# Designing a minibinder against a pyridoxamine 5'-phosphate oxidase family protein

The site on this bacterial pyridoxamine 5'-phosphate oxidase family protein poses a mixed chemical problem. Hydrophobic side chains and glycines lie between an acidic loop and a group of basic residues, so a binder has to cover greasy surface without burying a charge that has no partner.

Target sequence: MATPQLGPAYWTMDATPEESMVAWSAFADAAPDLASRGRALFERTGSGEALLASVREDLPPRIHPINVGIVDGKLVAFLIVGSGKVADLAADGRYALHAHQDPAVPHEFQVRGRAHEVHDRTLRTEAATAWPFEVDDGYRLFEFGVEHAIFGERGSADDWPPVYTSWKAS

Starting binder, 81 residues: NKEDFIILVEHFVREFGRAAEKTDDPEEKKQFLKAKKEAEKLLKEMEKATSPEEIEKVLEELQEIVNKNFGPNDPHLSLDL

The predicted pose of the binder on its target:
Amino acid sequence: MATPQLGPAYWTMDATPEESMVAWSAFADAAPDLASRGRALFERTGSGEALLASVREDLPPRIHPINVGIVDGKLVAFLIVGSGKVADLAADGRYALHAHQDPAVPHEFQVRGRAHEVHDRTLRTEAATAWPFEVDDGYRLFEFGVEHAIFGERGSADDWPPVYTSWKAS
Amino acid sequence: NKEDFIILVEHFVREFGRAAEKTDDPEEKKQFLKAKKEAEKLLKEMEKATSPEEIEKVLEELQEIVNKNFGPNDPHLSLDL
Repeated sequence: MATPQLGPAYWTMDATPEESMVAWSAFADAAPDLASRGRALFERTGSGEALLASVREDLPPRIHPINVGIVDGKLVAFLIVGSGKVADLAADGRYALHAHQDPAVPHEFQVRGRAHEVHDRTLRTEAATAWPFEVDDGYRLFEFGVEHAIFGERGSADDWPPVYTSWKAS
Repeated sequence: NKEDFIILVEHFVREFGRAAEKTDDPEEKKQFLKAKKEAEKLLKEMEKATSPEEIEKVLEELQEIVNKNFGPNDPHLSLDL
């Protein structure tokens, strides 16, 4: 028997995305300035507008406009049941999110990682109460784990290239 | 999987109804009520559909109705099948 124990080798081989996910709050604890600036860009428009890129193994990537929020230290979104983005995330989970940019002050913020569906009814109720649109059973709730984050500083439309700061989960 | 597509069509029947109630523009209200009726018809077609081809046809028609009636101000209603 090569692995008779449930030690580190066991869980790293078989760990589920939820068990290895880095919540937004863990990212914010590790990189507080980067997270604070990124959160400000997600929240800039008041409704959490972002672009979601999703993939499924054999399909080209999709890009979807969505709303995101940070609720109870978790980066989350309500996504329409049966949509292509839900099918991708349920089957694969790999994602990227790009914050909506202000063309006049076009800072960039991007996170990448893996997402998983949230089944916790307390978190769902809390998120729905704070959400900018009416949430019902036509939405599934996903949490986005933060494995990489990149902030691109551009103080005006004429600034080029951006000054980049990045963080990776270990 | 077909159950999720029924829920999807039901969702848009509700969203068109909500949009019709929310607008104070009589022409927009008429447009949303028409979209609601079209979605209700698609719901019946989805409930009867038995083949992947029939399901795909309903989803394509739903996509067209959604794209015609909801725009960039409603990103949560963006549907990409």

The binder starts with its first helix against target I80, V81 and the acidic loop around D136. Its C-terminal loop runs past target R62–I66 and S83–K85. All structures and outcomes here are computational predictions, and none has been tested by experiment.

## L8->M/P26->E/N73->F/L77->Y

Predicted affinity is higher with L8->M/P26->E/N73->F/L77->Y. In the first helix, L8 only grazes target I80, V81 and G82, whereas the longer, flexible methionine settles against them. In the loop, F73 begins to brush target P65 and Y77 skims I80, while E26, in the second helix, stays off the interface.

Binder H76 gains a hydrogen bond to target Y139, though binder D80 loses its salt bridge to R62 and its backbone bond to G84. Better hydrophobic packing is a plausible cause, but no swap is isolated. This variant becomes the running best.

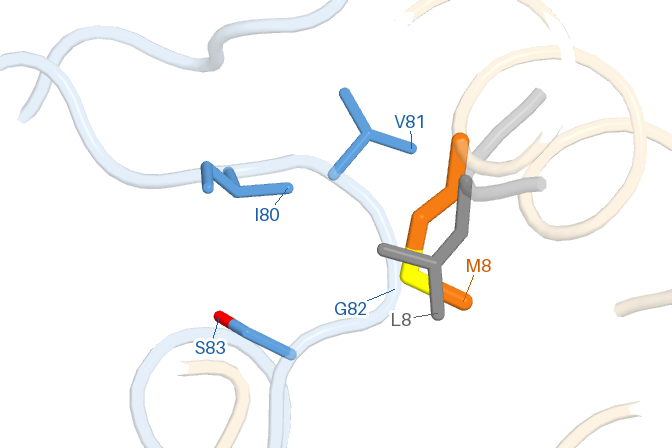
L8->M beside target I80, V81, G82 and S83, with the old side chain gray, the new one orange and the target's residues blue. Only one of the repeated predictions is pictured each time, with dashes for its possible hydrogen bonds; the text follows the consensus of the predictions, so the two can differ.

## R14->I/Y77->E

Predicted binding is much weaker for R14->I/Y77->E, and the complex cannot be placed reliably. Helix residue R14 forms salt bridges with target D136 and D137, which isoleucine cannot do. Glutamate at 77 also brings a charge near target I80. Either could be responsible, and neither is kept.

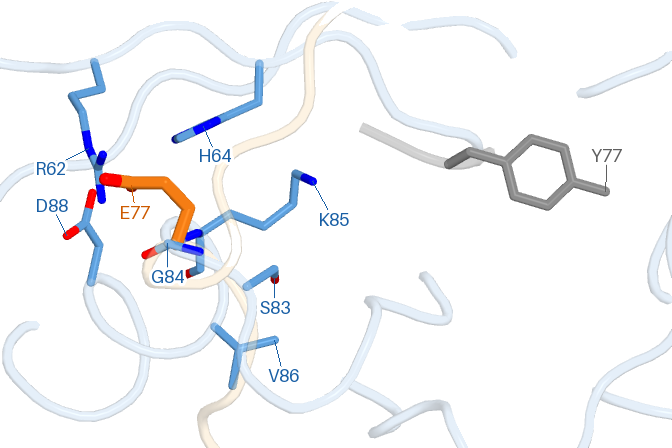
Y77->E laid onto the earlier pose, near target R62, H64, S83–V86 and D88.

## D4->V/P75->I

D4->V/P75->I is expected to reduce affinity sharply, leaving no trustworthy pose. Binder D4 rests on target V81 and pairs with R140, while loop residue P75 lies on target P65 and I66. Valine gives up the charge, and isoleucine gives up the ring that probably stiffens the loop.

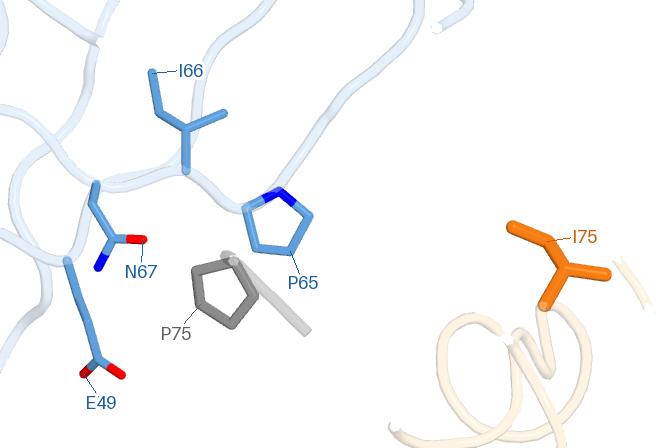
P75->I laid onto the earlier pose, near target E49, P65, I66 and N67.

## L79->K/D80->T

L79->K/D80->T is computed to be highly unfavorable, and the binding mode becomes uncertain. Lysine puts a charge where binder L79 meets hydrophobic target I80. Threonine removes the carboxylate of binder D80, which hydrogen-bonds to target H64 and pairs with K85. Together they may leave the tail poorly matched to its surroundings.

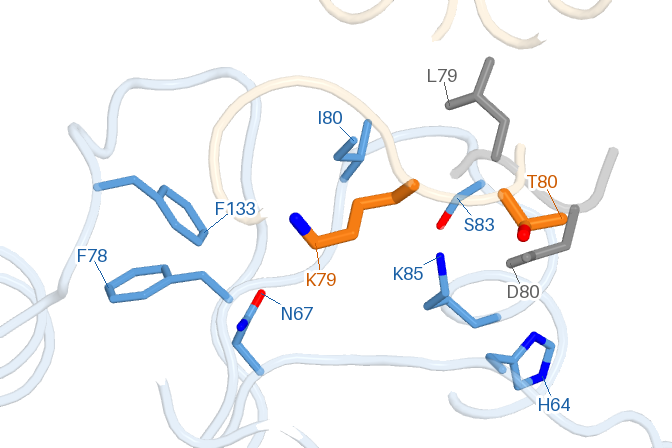
L79->K/D80->T laid onto the earlier pose, near target H64, N67, F78, I80, S83, K85 and F133.

## H11->R/R14->A/F73->K/L81->Q

Predicted affinity is far lower with H11->R/R14->A/F73->K/L81->Q, and no dependable pose emerges. Binder H11 sits on target G138 and Y139 and hydrogen-bonds to D136. An arginine there evidently does not offset the other changes, which remove the R14 salt bridges and put polar side chains where binder F73 and L81 meet target P65 and S83.

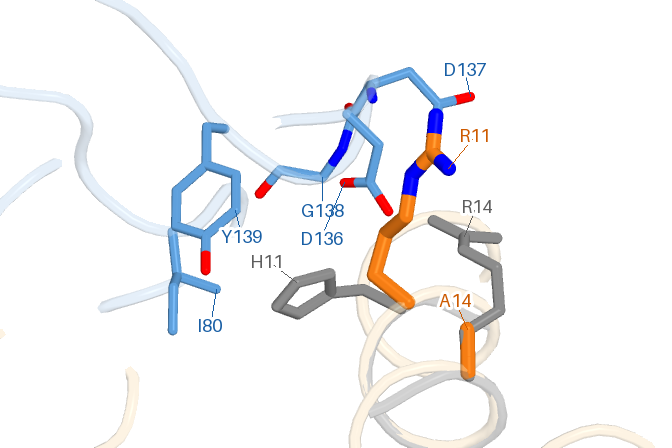
H11->R/R14->A laid onto the earlier pose, near target I80 and D136–Y139.

## M8->Y/P75->L

M8->Y/P75->L is predicted to be very harmful, with no clear docking arrangement. A rigid tyrosine ring may not fit where methionine follows target I80–G82. The variant also removes the proline that lies against target P65 and I66, so the cause is ambiguous.

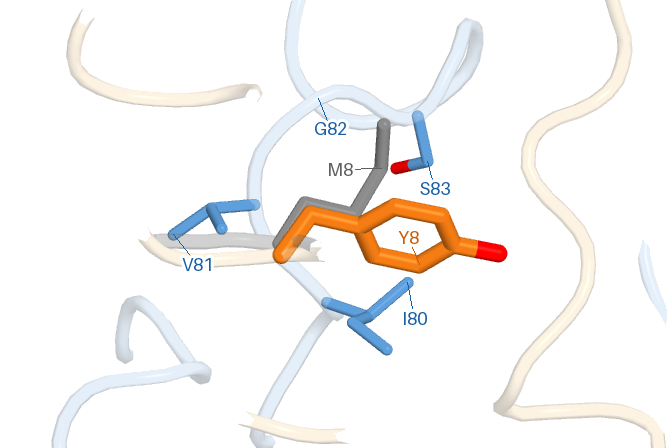
M8->Y beside target I80, V81, G82 and S83.

## D4->P/L79->D

With D4->P/L79->D, predicted binding is much weaker and the pose is unresolved. Proline cannot keep the salt bridge from binder position 4 to target R140. Aspartate at 79, like lysine earlier, would place a charge against target I80, which probably costs desolvation energy.

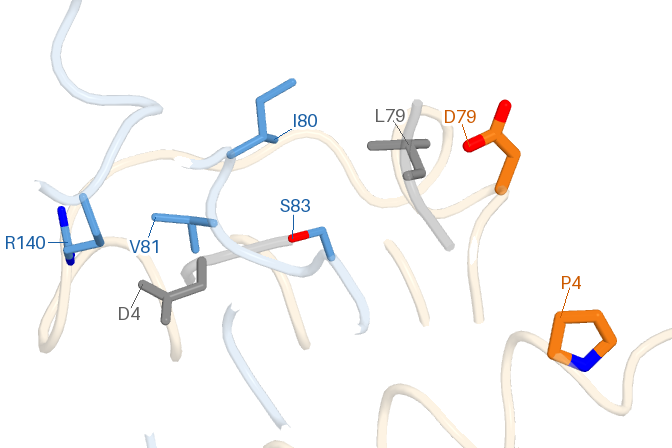
D4->P/L79->D near target I80, V81, S83 and R140.

## Y77->R/D80->M

Y77->R/D80->M is expected to reduce affinity. Binder R77 makes no lasting contact, and M80 only brushes target R62 and G84, giving up the aspartate's links to H64 and K85. A new salt bridge from binder K22 to target E134 does not make up the difference. The running best stands.

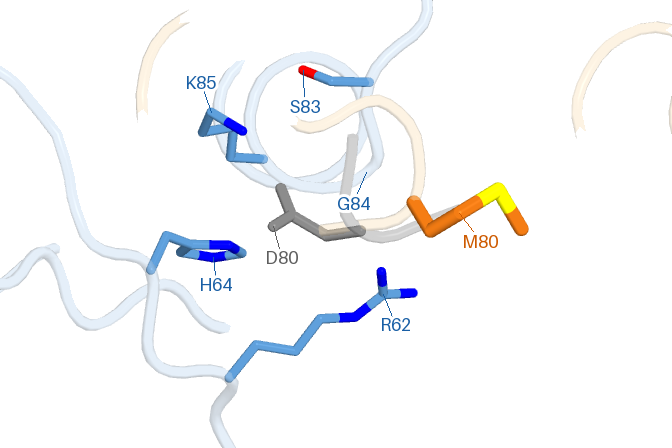
D80->M near target R62, H64, S83, G84 and K85.

## Y77->E/D80->L

Y77->E/D80->L is computed to be strongly unfavorable, and its placement on the target is unreliable. Leucine resembles aspartate in shape but cannot pair with target K85 or hydrogen-bond to H64. Moving the acid to binder position 77 appears to be no substitute, and may do harm itself.

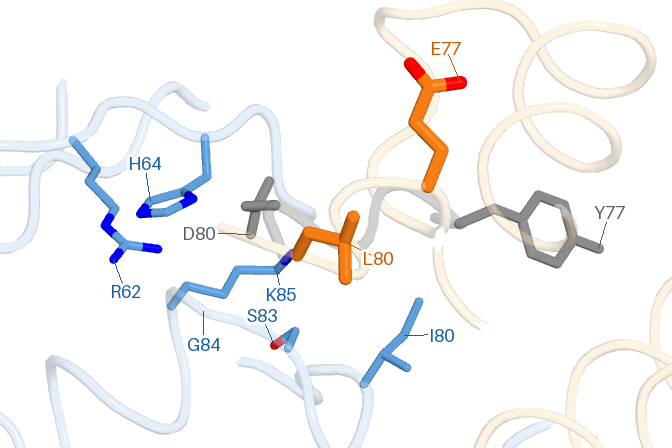
Y77->E/D80->L near target R62, H64, I80, S83, G84 and K85.

## F32->Y/S78->N

Predicted binding is stronger with F32->Y/S78->N. Loop residue S78 bonds to target K85 only through its backbone. Asparagine keeps that bond, and its amide, both a donor and an acceptor, adds hydrogen bonds to K85 and the backbone of target P65. Binder D80 switches its salt bridge from K85 to R62, and binder P75 reaches target E49.

Y32, in the second helix, stays clear of the target, so N78 is the likelier contributor, though it is not tested alone. Both swaps enter the running best.

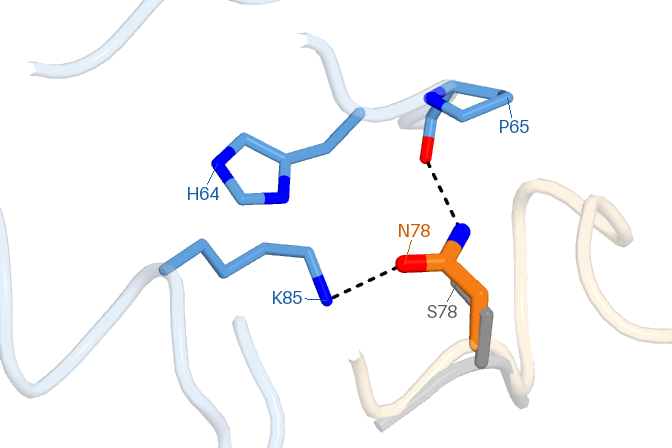
S78->N beside target H64, P65 and K85.

## E10->K/E28->K

Predicted affinity is lower for E10->K/E28->K. Neither helical position holds a contact with the target before or after. Binder H11 trades packing on target I80 for a hydrogen bond to D136, but the contacts offer no direct explanation. The added positive charge might matter at longer range.

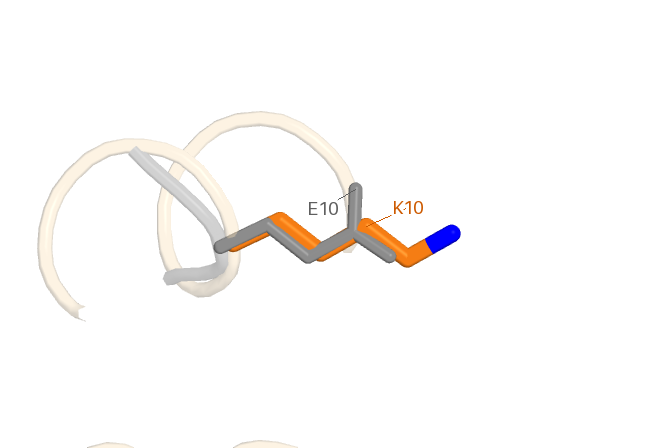
E10->K, with no target residue close enough to draw.

## F5->M/E15->S/F73->K/N78->A

F5->M/E15->S/F73->K/N78->A is predicted to be severely harmful, and no convincing complex forms in the model. Serine should ease the repulsion between binder E15 and target D136. However, the variant also removes the aromatic rings lying on target G82 and P65, along with the amide of binder N78. Those losses presumably dominate.

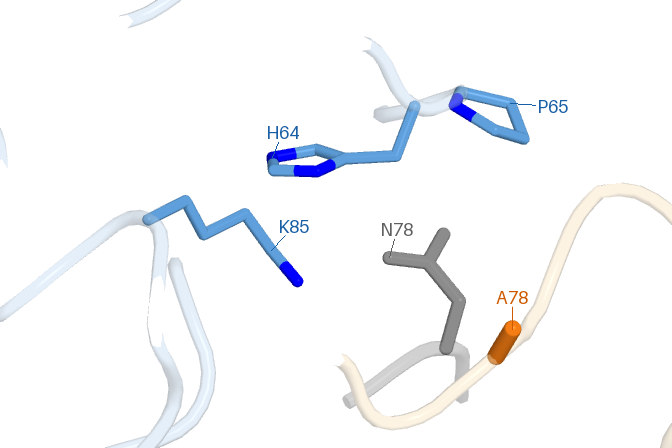
N78->A beside target H64, P65 and K85.

## H11->F/F12->L

H11->F/F12->L is predicted to be harmless, with essentially no change. Binder F11 covers target I80, G138 and Y139 as histidine does, without the hydrogen bond to Y139. The smaller L12 loses touch with target I80. Ring packing may be what counts at 11, although the swaps could be cancelling out. Neither is carried forward.

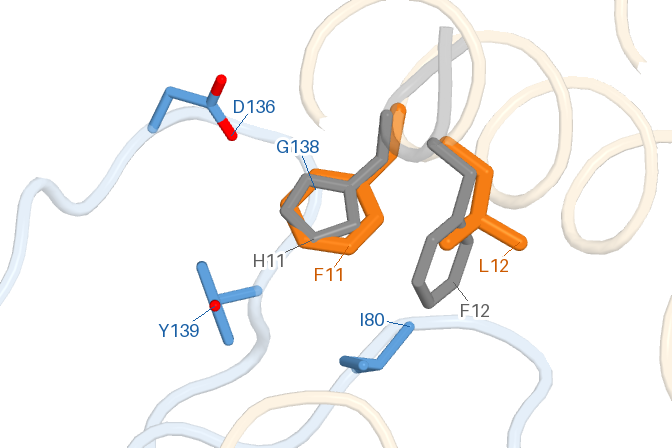
H11->F/F12->L near target I80, D136, G138 and Y139.

## E28->K/D74->S

E28->K/D74->S is expected to reduce affinity greatly. Binder position 28 stays away from the target, and loop position 74 only skims target P65 with either side chain. Yet binder I7 loses target V81, and H11 loses its packing on I80 and its bond to Y139. The effect seems indirect, perhaps through loop shape or net charge.

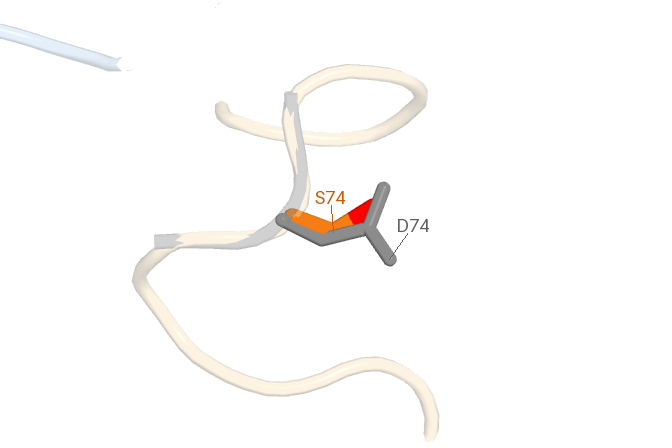
D74->S, with no target residue close enough to draw.

## L79->F/D80->E

L79->F/D80->E is expected to enhance affinity, and the tail's contacts rearrange. Binder L79 lies on target I80, whereas F79 lies on S83. The backbone bond to target G84 passes from binder residue 79 to 80, and the one to R62 from 80 to 81.

E80 keeps the negative charge but loses the aspartate's salt bridge to target R62 and its packing on H64. Any advantage may therefore come from how the whole tail sits. This pair joins the running best.

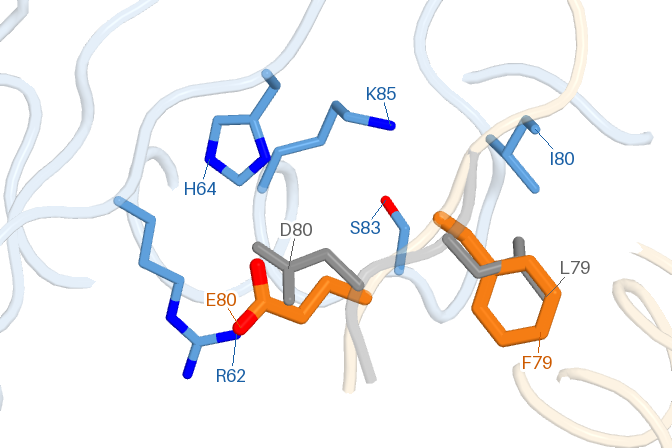
L79->F/D80->E near target R62, H64, I80, S83 and K85.

## D4->M/I7->N/Y77->W/L81->E

Predicted affinity is far lower for D4->M/I7->N/Y77->W/L81->E, with the pose in doubt. Binder D4 and I7 both rest on target V81, a poor partner for asparagine. Tryptophan adds bulk near target I80, and glutamate adds charge where binder L81 bonds to R62 through its backbone. The individual effects cannot be separated.

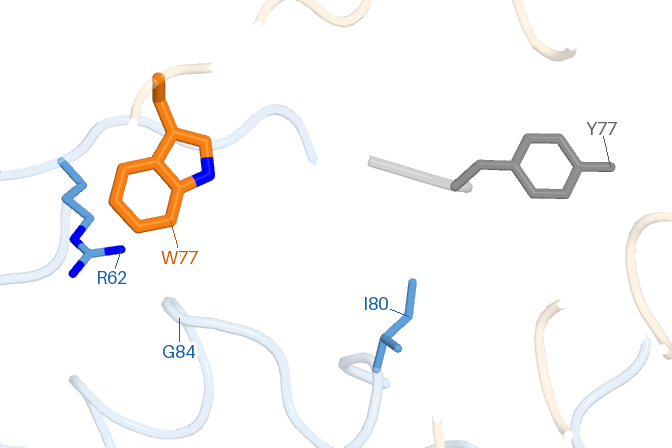
Y77->W laid onto the earlier pose, near target R62, I80 and G84.

## F12->V/F73->Y/F79->W/L81->D

F12->V/F73->Y/F79->W/L81->D is computed to be very unfavorable, yielding no credible pose. Valine is probably too short to reach target I80. Tyrosine adds a hydroxyl by target P65, tryptophan enlarges the ring on S83, and the terminal leucine again becomes an acid. Any of these could contribute.

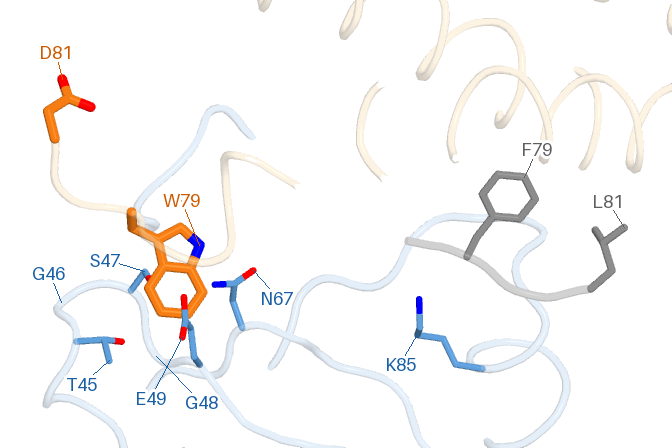
F79->W/L81->D laid onto the earlier pose, near target T45–E49, N67 and K85.

## What this target wants from a binder

The best design overall carries L8->M/P26->E/F32->Y/N73->F/L77->Y/S78->N/L79->F/D80->E. Its predicted binding is much stronger than the start's, and its interface is modelled with confidence.

Final sequence: NKEDFIIMVEHFVREFGRAAEKTDDEEEKKQYLKAKKEAEKLLKEMEKATSPEEIEKVLEELQEIVNKNFGPFDPHYNFEL

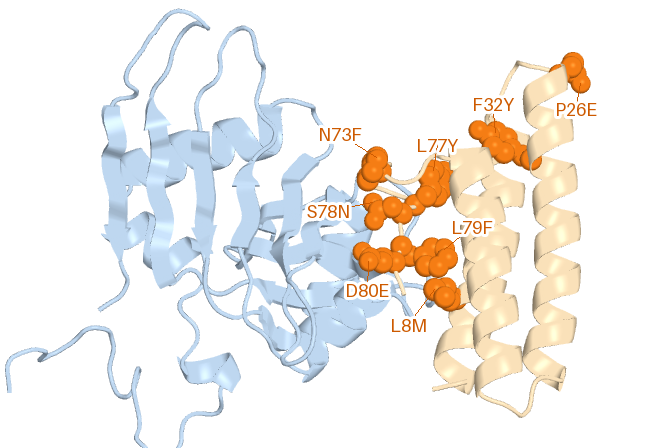
The final complex, with the target pale blue, the binder pale orange and side chains that differ from the start as orange spheres.

Since swaps always come in groups, preferences at single positions are inferences. On the first helix, the predictions favor hydrophobic F5, I7, M8 and F12 over target I80–G82, with D4 at the edge. They favor a ring at binder position 11 against target G138 and Y139, and arginines at 14 and 18 facing target E134 and D136.

In the binder's loop, they favor F73 and P75 on target P65, H76 against target F133 and Y139, and an amide at 78 bridging target P65 and K85. The tail does best with phenylalanine at 79, an acid at 80 and leucine at 81, its backbone bonded to target G84 and R62.

The modelled results argue against replacing binder R14 or P75, putting charge at 73, 77 or 79, removing the acid at 80, or making 81 polar. They also advise caution about shifting the binder toward positive charge, even at positions away from the interface.